Client: What is the target, and where does the binder sit?

Consultant: It is an XRE family transcriptional regulator. The site lies mainly along its C-terminal helix, where a strip of hydrophobic side chains runs between charged ones. All structures and outcomes here are computed, so experiments might show something different.

Client: The target sequence is: MLVPQRIVELIESNRLTKKGFCEKVGISVQTLENVLKGSDIGSKRLEKIALFFGVSIDYFFDNEKMPHSSIGHSVNGNGNLVSGDIRLNECQREIEHLKELLSEKERTIQILLNKN

The starting 70-residue minibinder is: SIYDNIEDTKYLISRVEKLKSKEIKLKLLKDLRSILRRFEKILKENGFDESDLKKAFKKLDKVIKKTKNQ

What happens with the binder mutations L19Y and R38F?

Consultant: Binder Leu19, in a loop, rests on target Leu112 and Leu113, while Arg38 in helix 2 touches target Leu98 and forms a salt bridge with Glu94. The pair is predicted to be very harmful, so the starting design remains our baseline. The variant cannot be placed reliably, leaving no contacts to interpret, though one or both rings may be too bulky.

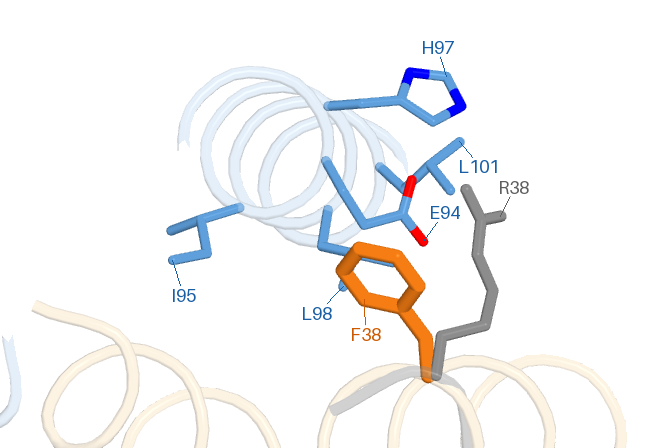
R38F laid onto the earlier pose near target Glu94 and Leu98, with the old side chain gray, the new one orange and target residues blue. Only one of the repeated predictions is pictured each time, with dashes for its possible hydrogen bonds; the description keeps to bonds found in a majority of the models.

Client: What about N5V and D8E, in helix 1?

Consultant: Binder Asn5 lies against target Lys99 and Leu102, and Asp8 has no steady partner. These mutations are predicted to boost binding, and both enter the baseline. Val5 keeps the same neighbors, and Glu8 reaches target Leu102 despite the nearby negative charge of Glu106. Binder Arg15 also gains a salt bridge to that glutamate. Better coverage of the leucine may explain the gain, but neither mutation can take sole credit.

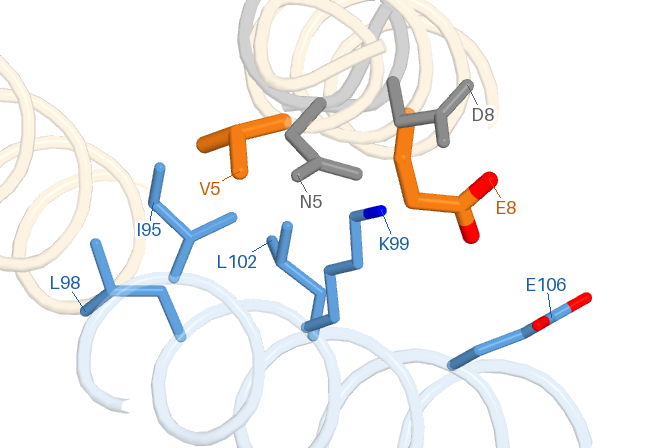
N5V and D8E beside target Lys99, Leu102 and Glu106.

Client: And I2L with I42K?

Consultant: Both binder isoleucines touch target Ile95, and Ile42 also meets target Cys91 and Glu94. The change is predicted to be harmless but brings no gain, so the baseline stands. Leu2 still reaches target Ile95, whereas Lys42 keeps only Glu94. Opposite charges might offset the lost packing.

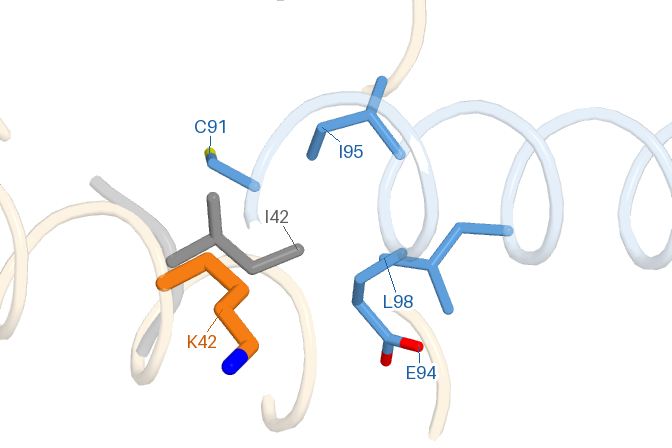
I42K with target Cys91, Glu94 and Ile95.

Client: How does the round with S1L and L28P go?

Consultant: Binder Ser1 only grazes target Lys99, and Leu28 in helix 2 brushes target Lys105, Thr108, Ile109 and Leu112. Together the mutations are predicted to diminish binding sharply, and are dropped. The binder shifts: Leu1 makes backbone hydrogen bonds to target Phe52 and Phe53, and Pro28 meets target Thr108, but binder Val5 and Glu8 lose target Leu102. Proline lacks the backbone hydrogen a helix needs, so it may distort helix 2.

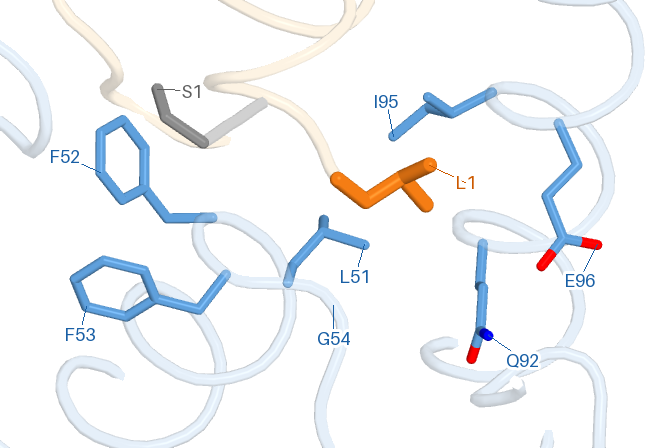
S1L near target Phe52, Phe53 and Ile95, with the old binder laid onto the new pose.

Client: What do Y3F and Y11R do?

Consultant: In helix 1, binder Tyr3 leans on target Arg15, and Tyr11 hardly reaches target Glu106. This pair is predicted to be helpful and is carried forward. Phe3 now sits against target Lys24 and Phe52, while Arg11 stays peripheral. The binder's first two residues also engage Phe52, and its loop after helix 2 leaves target Arg15, Leu16 and Thr17. Losing the hydroxyl plausibly suits the ring to a more hydrophobic spot, although Arg11 may contribute.

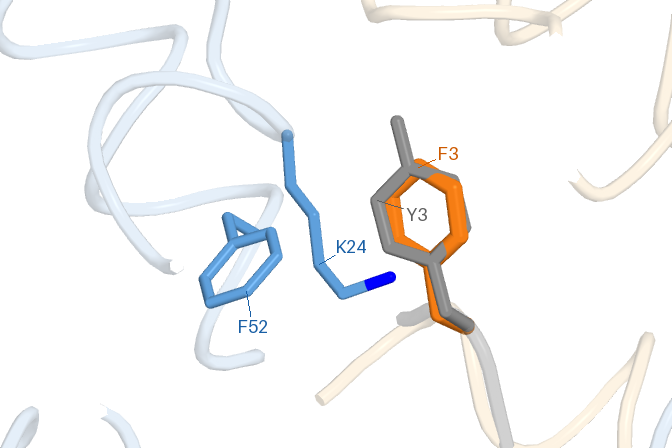
Y3F near target Lys24 and Phe52, with the old binder laid onto the new pose.

Client: How about L19F and F48V?

Consultant: Binder Leu19 contacts target Leu112 and Leu113, and the loop residue Phe48 nestles among target Val25, Lys48, Leu51 and Phe52. The combination is predicted to be harmful and is not kept. Phe19 adds target Ile109, but Val48 holds only Val25. Valine is probably too small for the patch the ring covers, though Phe19 could share the blame.

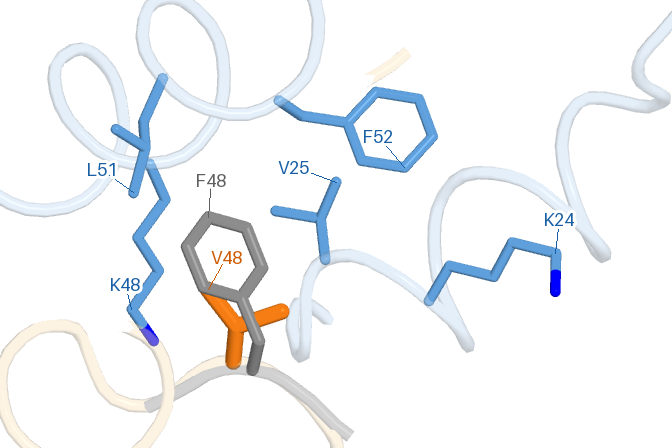
F48V among target Val25, Lys48, Leu51 and Phe52.

Client: What does L12E do alone?

Consultant: Binder Leu12, in helix 1, fits between target Leu102, Glu106 and Ile109. Glutamate there is predicted to diminish binding greatly, so leucine stays. Glu12 retains the first two contacts but loses Ile109, and the binder's N-terminus loses contacts with target Phe52. The likely cause is a negative charge placed on a hydrophobic surface, right beside another negative charge.

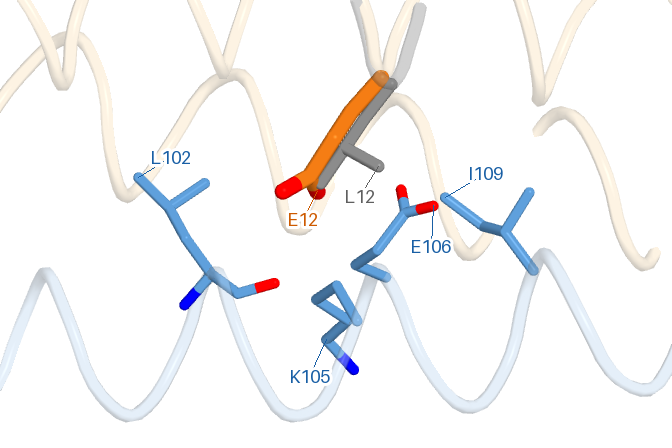
L12E near target Leu102, Glu106 and Ile109, with the old binder laid onto the new pose.

Client: And I24D with F39Q, in helix 2?

Consultant: Binder Ile24 skims target Leu112, and Phe39 presses on target Leu98. These mutations are predicted to be harmful, leaving the baseline unchanged. In a shifted pose, Asp24 touches Leu112 and Gln39 scarcely reaches Leu98. Both put polar groups opposite leucines, which probably suits them poorly, but their effects cannot be separated.

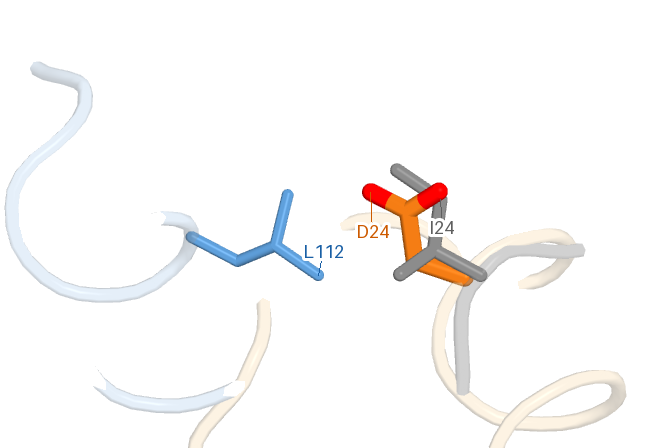
I24D near target Leu112, with the old binder laid onto the new pose.

Client: What comes of F3Y and L26F?

Consultant: Binder Phe3 touches target Lys24 and Phe52, while Leu26 in helix 2 has no lasting contact. The pair is predicted to diminish binding and is set aside. Tyr3 returns to target Arg15, and the binder's first two residues lose contacts with Phe52. Phe26 stays off the interface, which points to the hydroxyl, though an effect on the binder's fold remains possible.

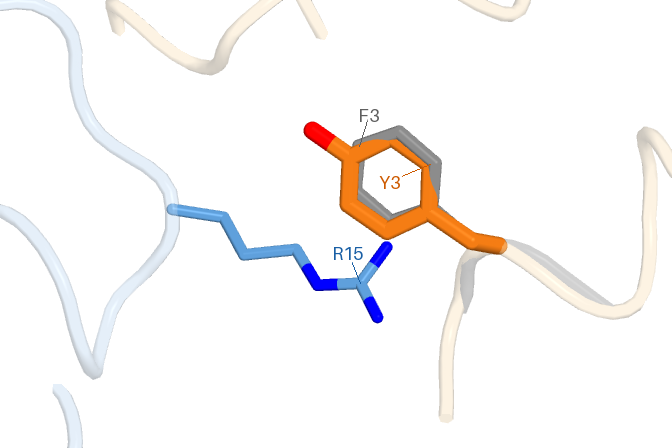
F3Y near target Arg15, with the old binder laid onto the new pose.

Client: What about the round with D31S and N46E?

Consultant: In helix 2, binder Asp31 forms a salt bridge with target Lys105, and Asn46 touches target Leu51 and hydrogen-bonds to Arg87. The predicted effect is neutral, so neither is adopted. Ser31 hydrogen-bonds to the lysine, while Glu46 keeps Leu51, adds target Cys91 and pairs with the arginine. One salt bridge lost and another gained may cancel out.

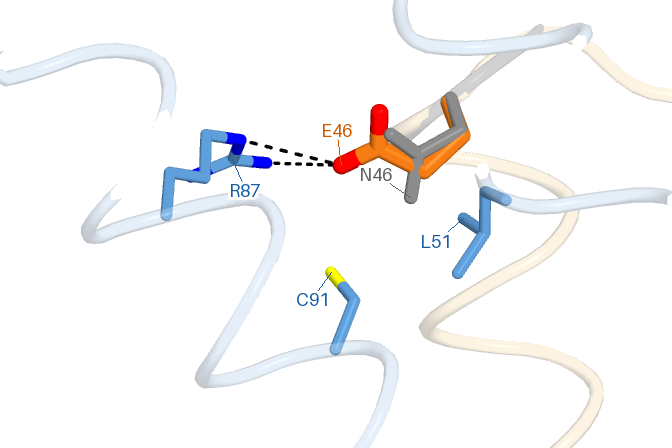
N46E with target Leu51, Arg87 and Cys91.

Client: And D49P?

Consultant: Binder Asp49, in the loop before helix 3, touches target Lys24 and shares a backbone hydrogen bond with it. Proline is predicted to boost binding, and joins the baseline. The hydrogen bond goes, but the ring lies across target Lys24, Val25 and Gly26, and binder Ile2 gains target Leu51. Broader packing and a stiffer loop probably outweigh the lost bond.

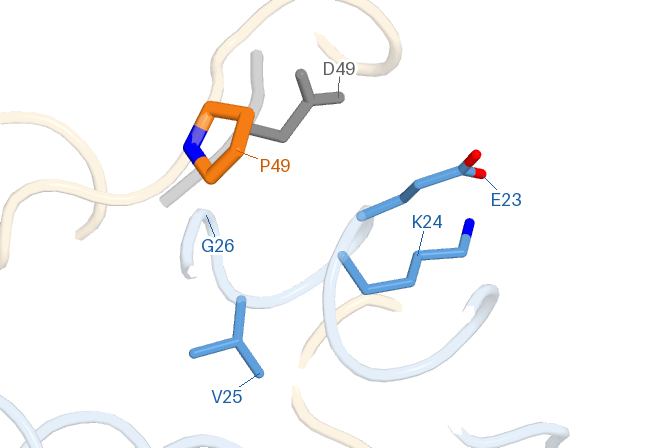
D49P beside target Lys24, Val25 and Gly26.

Client: How do L19V and L28Q fare?

Consultant: Binder Leu19 covers target Leu112 and Leu113, and Leu28 only brushes the same helix. The swap is predicted to be harmless, without displacing the baseline. Val19 keeps just Leu113, while Gln28 picks up Leu112 and hydrogen-bonds to target Lys105. Those gains may make up for valine's shorter reach.

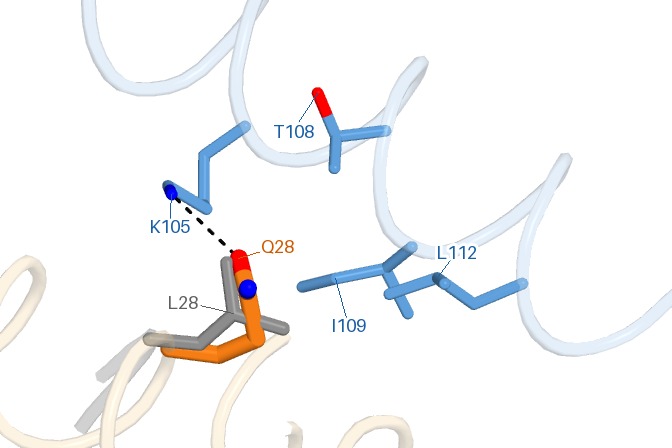
L28Q with target Lys105, Thr108, Ile109 and Leu112.

Client: And L19I with D31Y?

Consultant: Binder Leu19 has those same two leucine partners, and Asp31 pairs with target Lys105. Predicted binding is about the same, and the baseline holds. Ile19 keeps both leucines, and Tyr31 lies against the lysine without a salt bridge. That bridge seems dispensable, perhaps because a ring can pack along lysine's carbon chain.

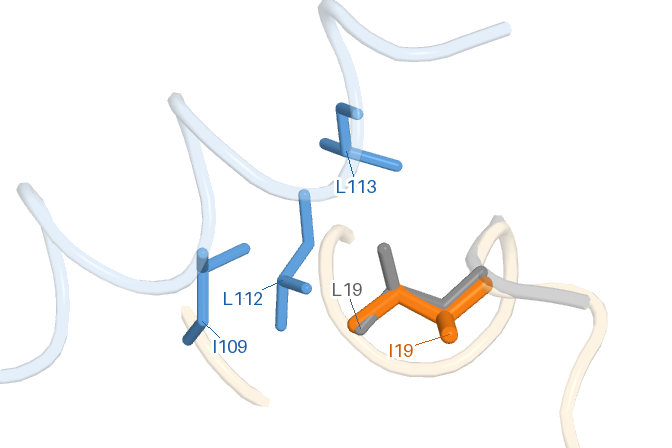
L19I beside target Ile109, Leu112 and Leu113.

Client: What happens with D4E and P49D?

Consultant: Binder Asp4 in helix 1 only just meets target Lys99, and Pro49 spans target Lys24 to Gly26. This round is predicted to be harmful, so both are discarded. Glu4 gains a salt bridge to Lys99, and Asp49 regains its backbone bond to Lys24 but loses the other two neighbors. Given the result for D49P alone, losing proline is the likelier cause.

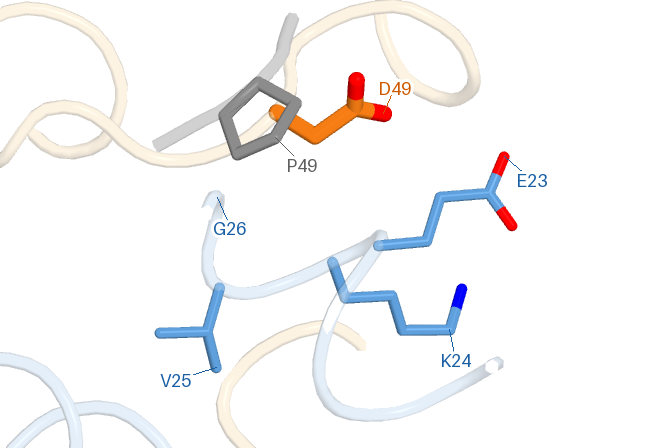
P49D near target Lys24, Val25 and Gly26.

Client: What about S1V?

Consultant: Ser1, at the binder's tip, touches target Phe52. Valine is predicted to make little difference and is not retained. It adds target Asn14 and Phe53, so the contacts do not explain the lack of gain.

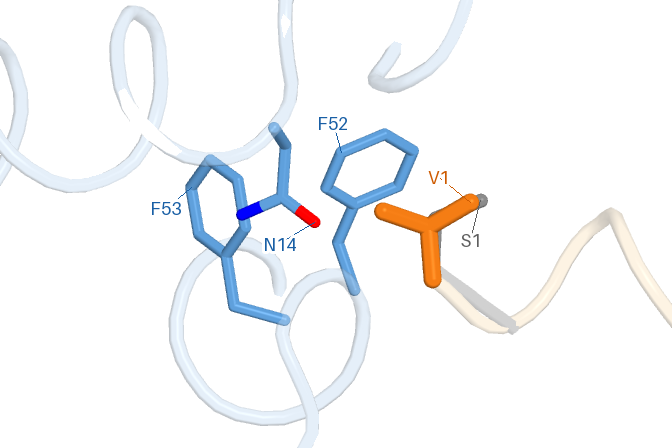
S1V with target Asn14, Phe52 and Phe53.

Client: And R38M?

Consultant: Binder Arg38 pairs with target Glu94 and lies along Leu98. Methionine is predicted to be harmless, though no improvement, so arginine stays. Met38 keeps the leucine contact without the salt bridge, suggesting that a flexible chain is enough here, even uncharged.

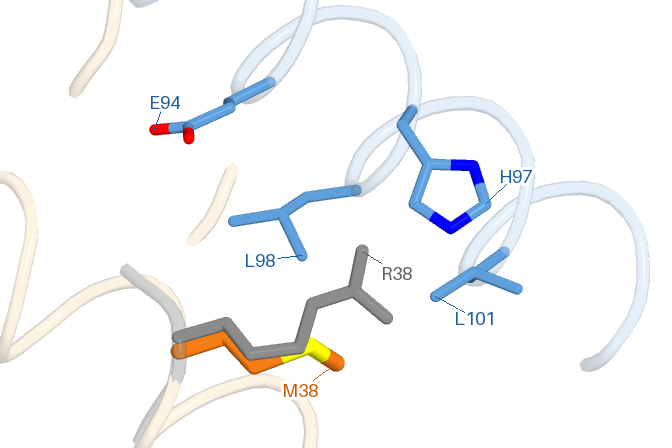
R38M beside target Glu94 and Leu98.

Client: Which design comes out best overall?

Consultant: The one carrying Y3F, N5V, D8E, Y11R and D49P. It is predicted to bind far better than the start, with a confidently modelled interface. Its sequence is: SIFDVIEETKRLISRVEKLKSKEIKLKLLKDLRSILRRFEKILKENGFPESDLKKAFKKLDKVIKKTKNQ

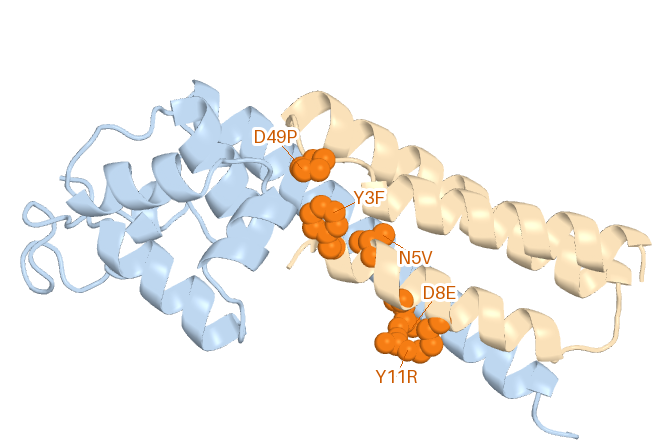
The final complex, with the target pale blue, the binder pale orange and side chains that differ from the start as orange spheres.

Client: So what does this target want from a binder?

Consultant: The predictions favor hydrophobic coverage of two surfaces. Along the target's long helix, from Ile95 to Leu113, binder Val5, Leu12, Val16, Leu19, Ile35, Phe39 and Ile42 supply it, with the clearest evidence for Leu12. Around target Lys24, Val25 and Phe52, they favor phenylalanine at binder positions 3 and 48 and proline at 49, though only the proline is tested alone.

Aliphatic side chains of several shapes appear acceptable at binder position 19, and the salt bridges from positions 31 and 38 look replaceable. The predictions argue against glutamate at 12 and, less certainly because the mutations come in pairs, against tyrosine at 3, proline inside helix 2, a small residue at 48, polar residues at 24 and 39 together, and aromatic rings at 19 and 38 together.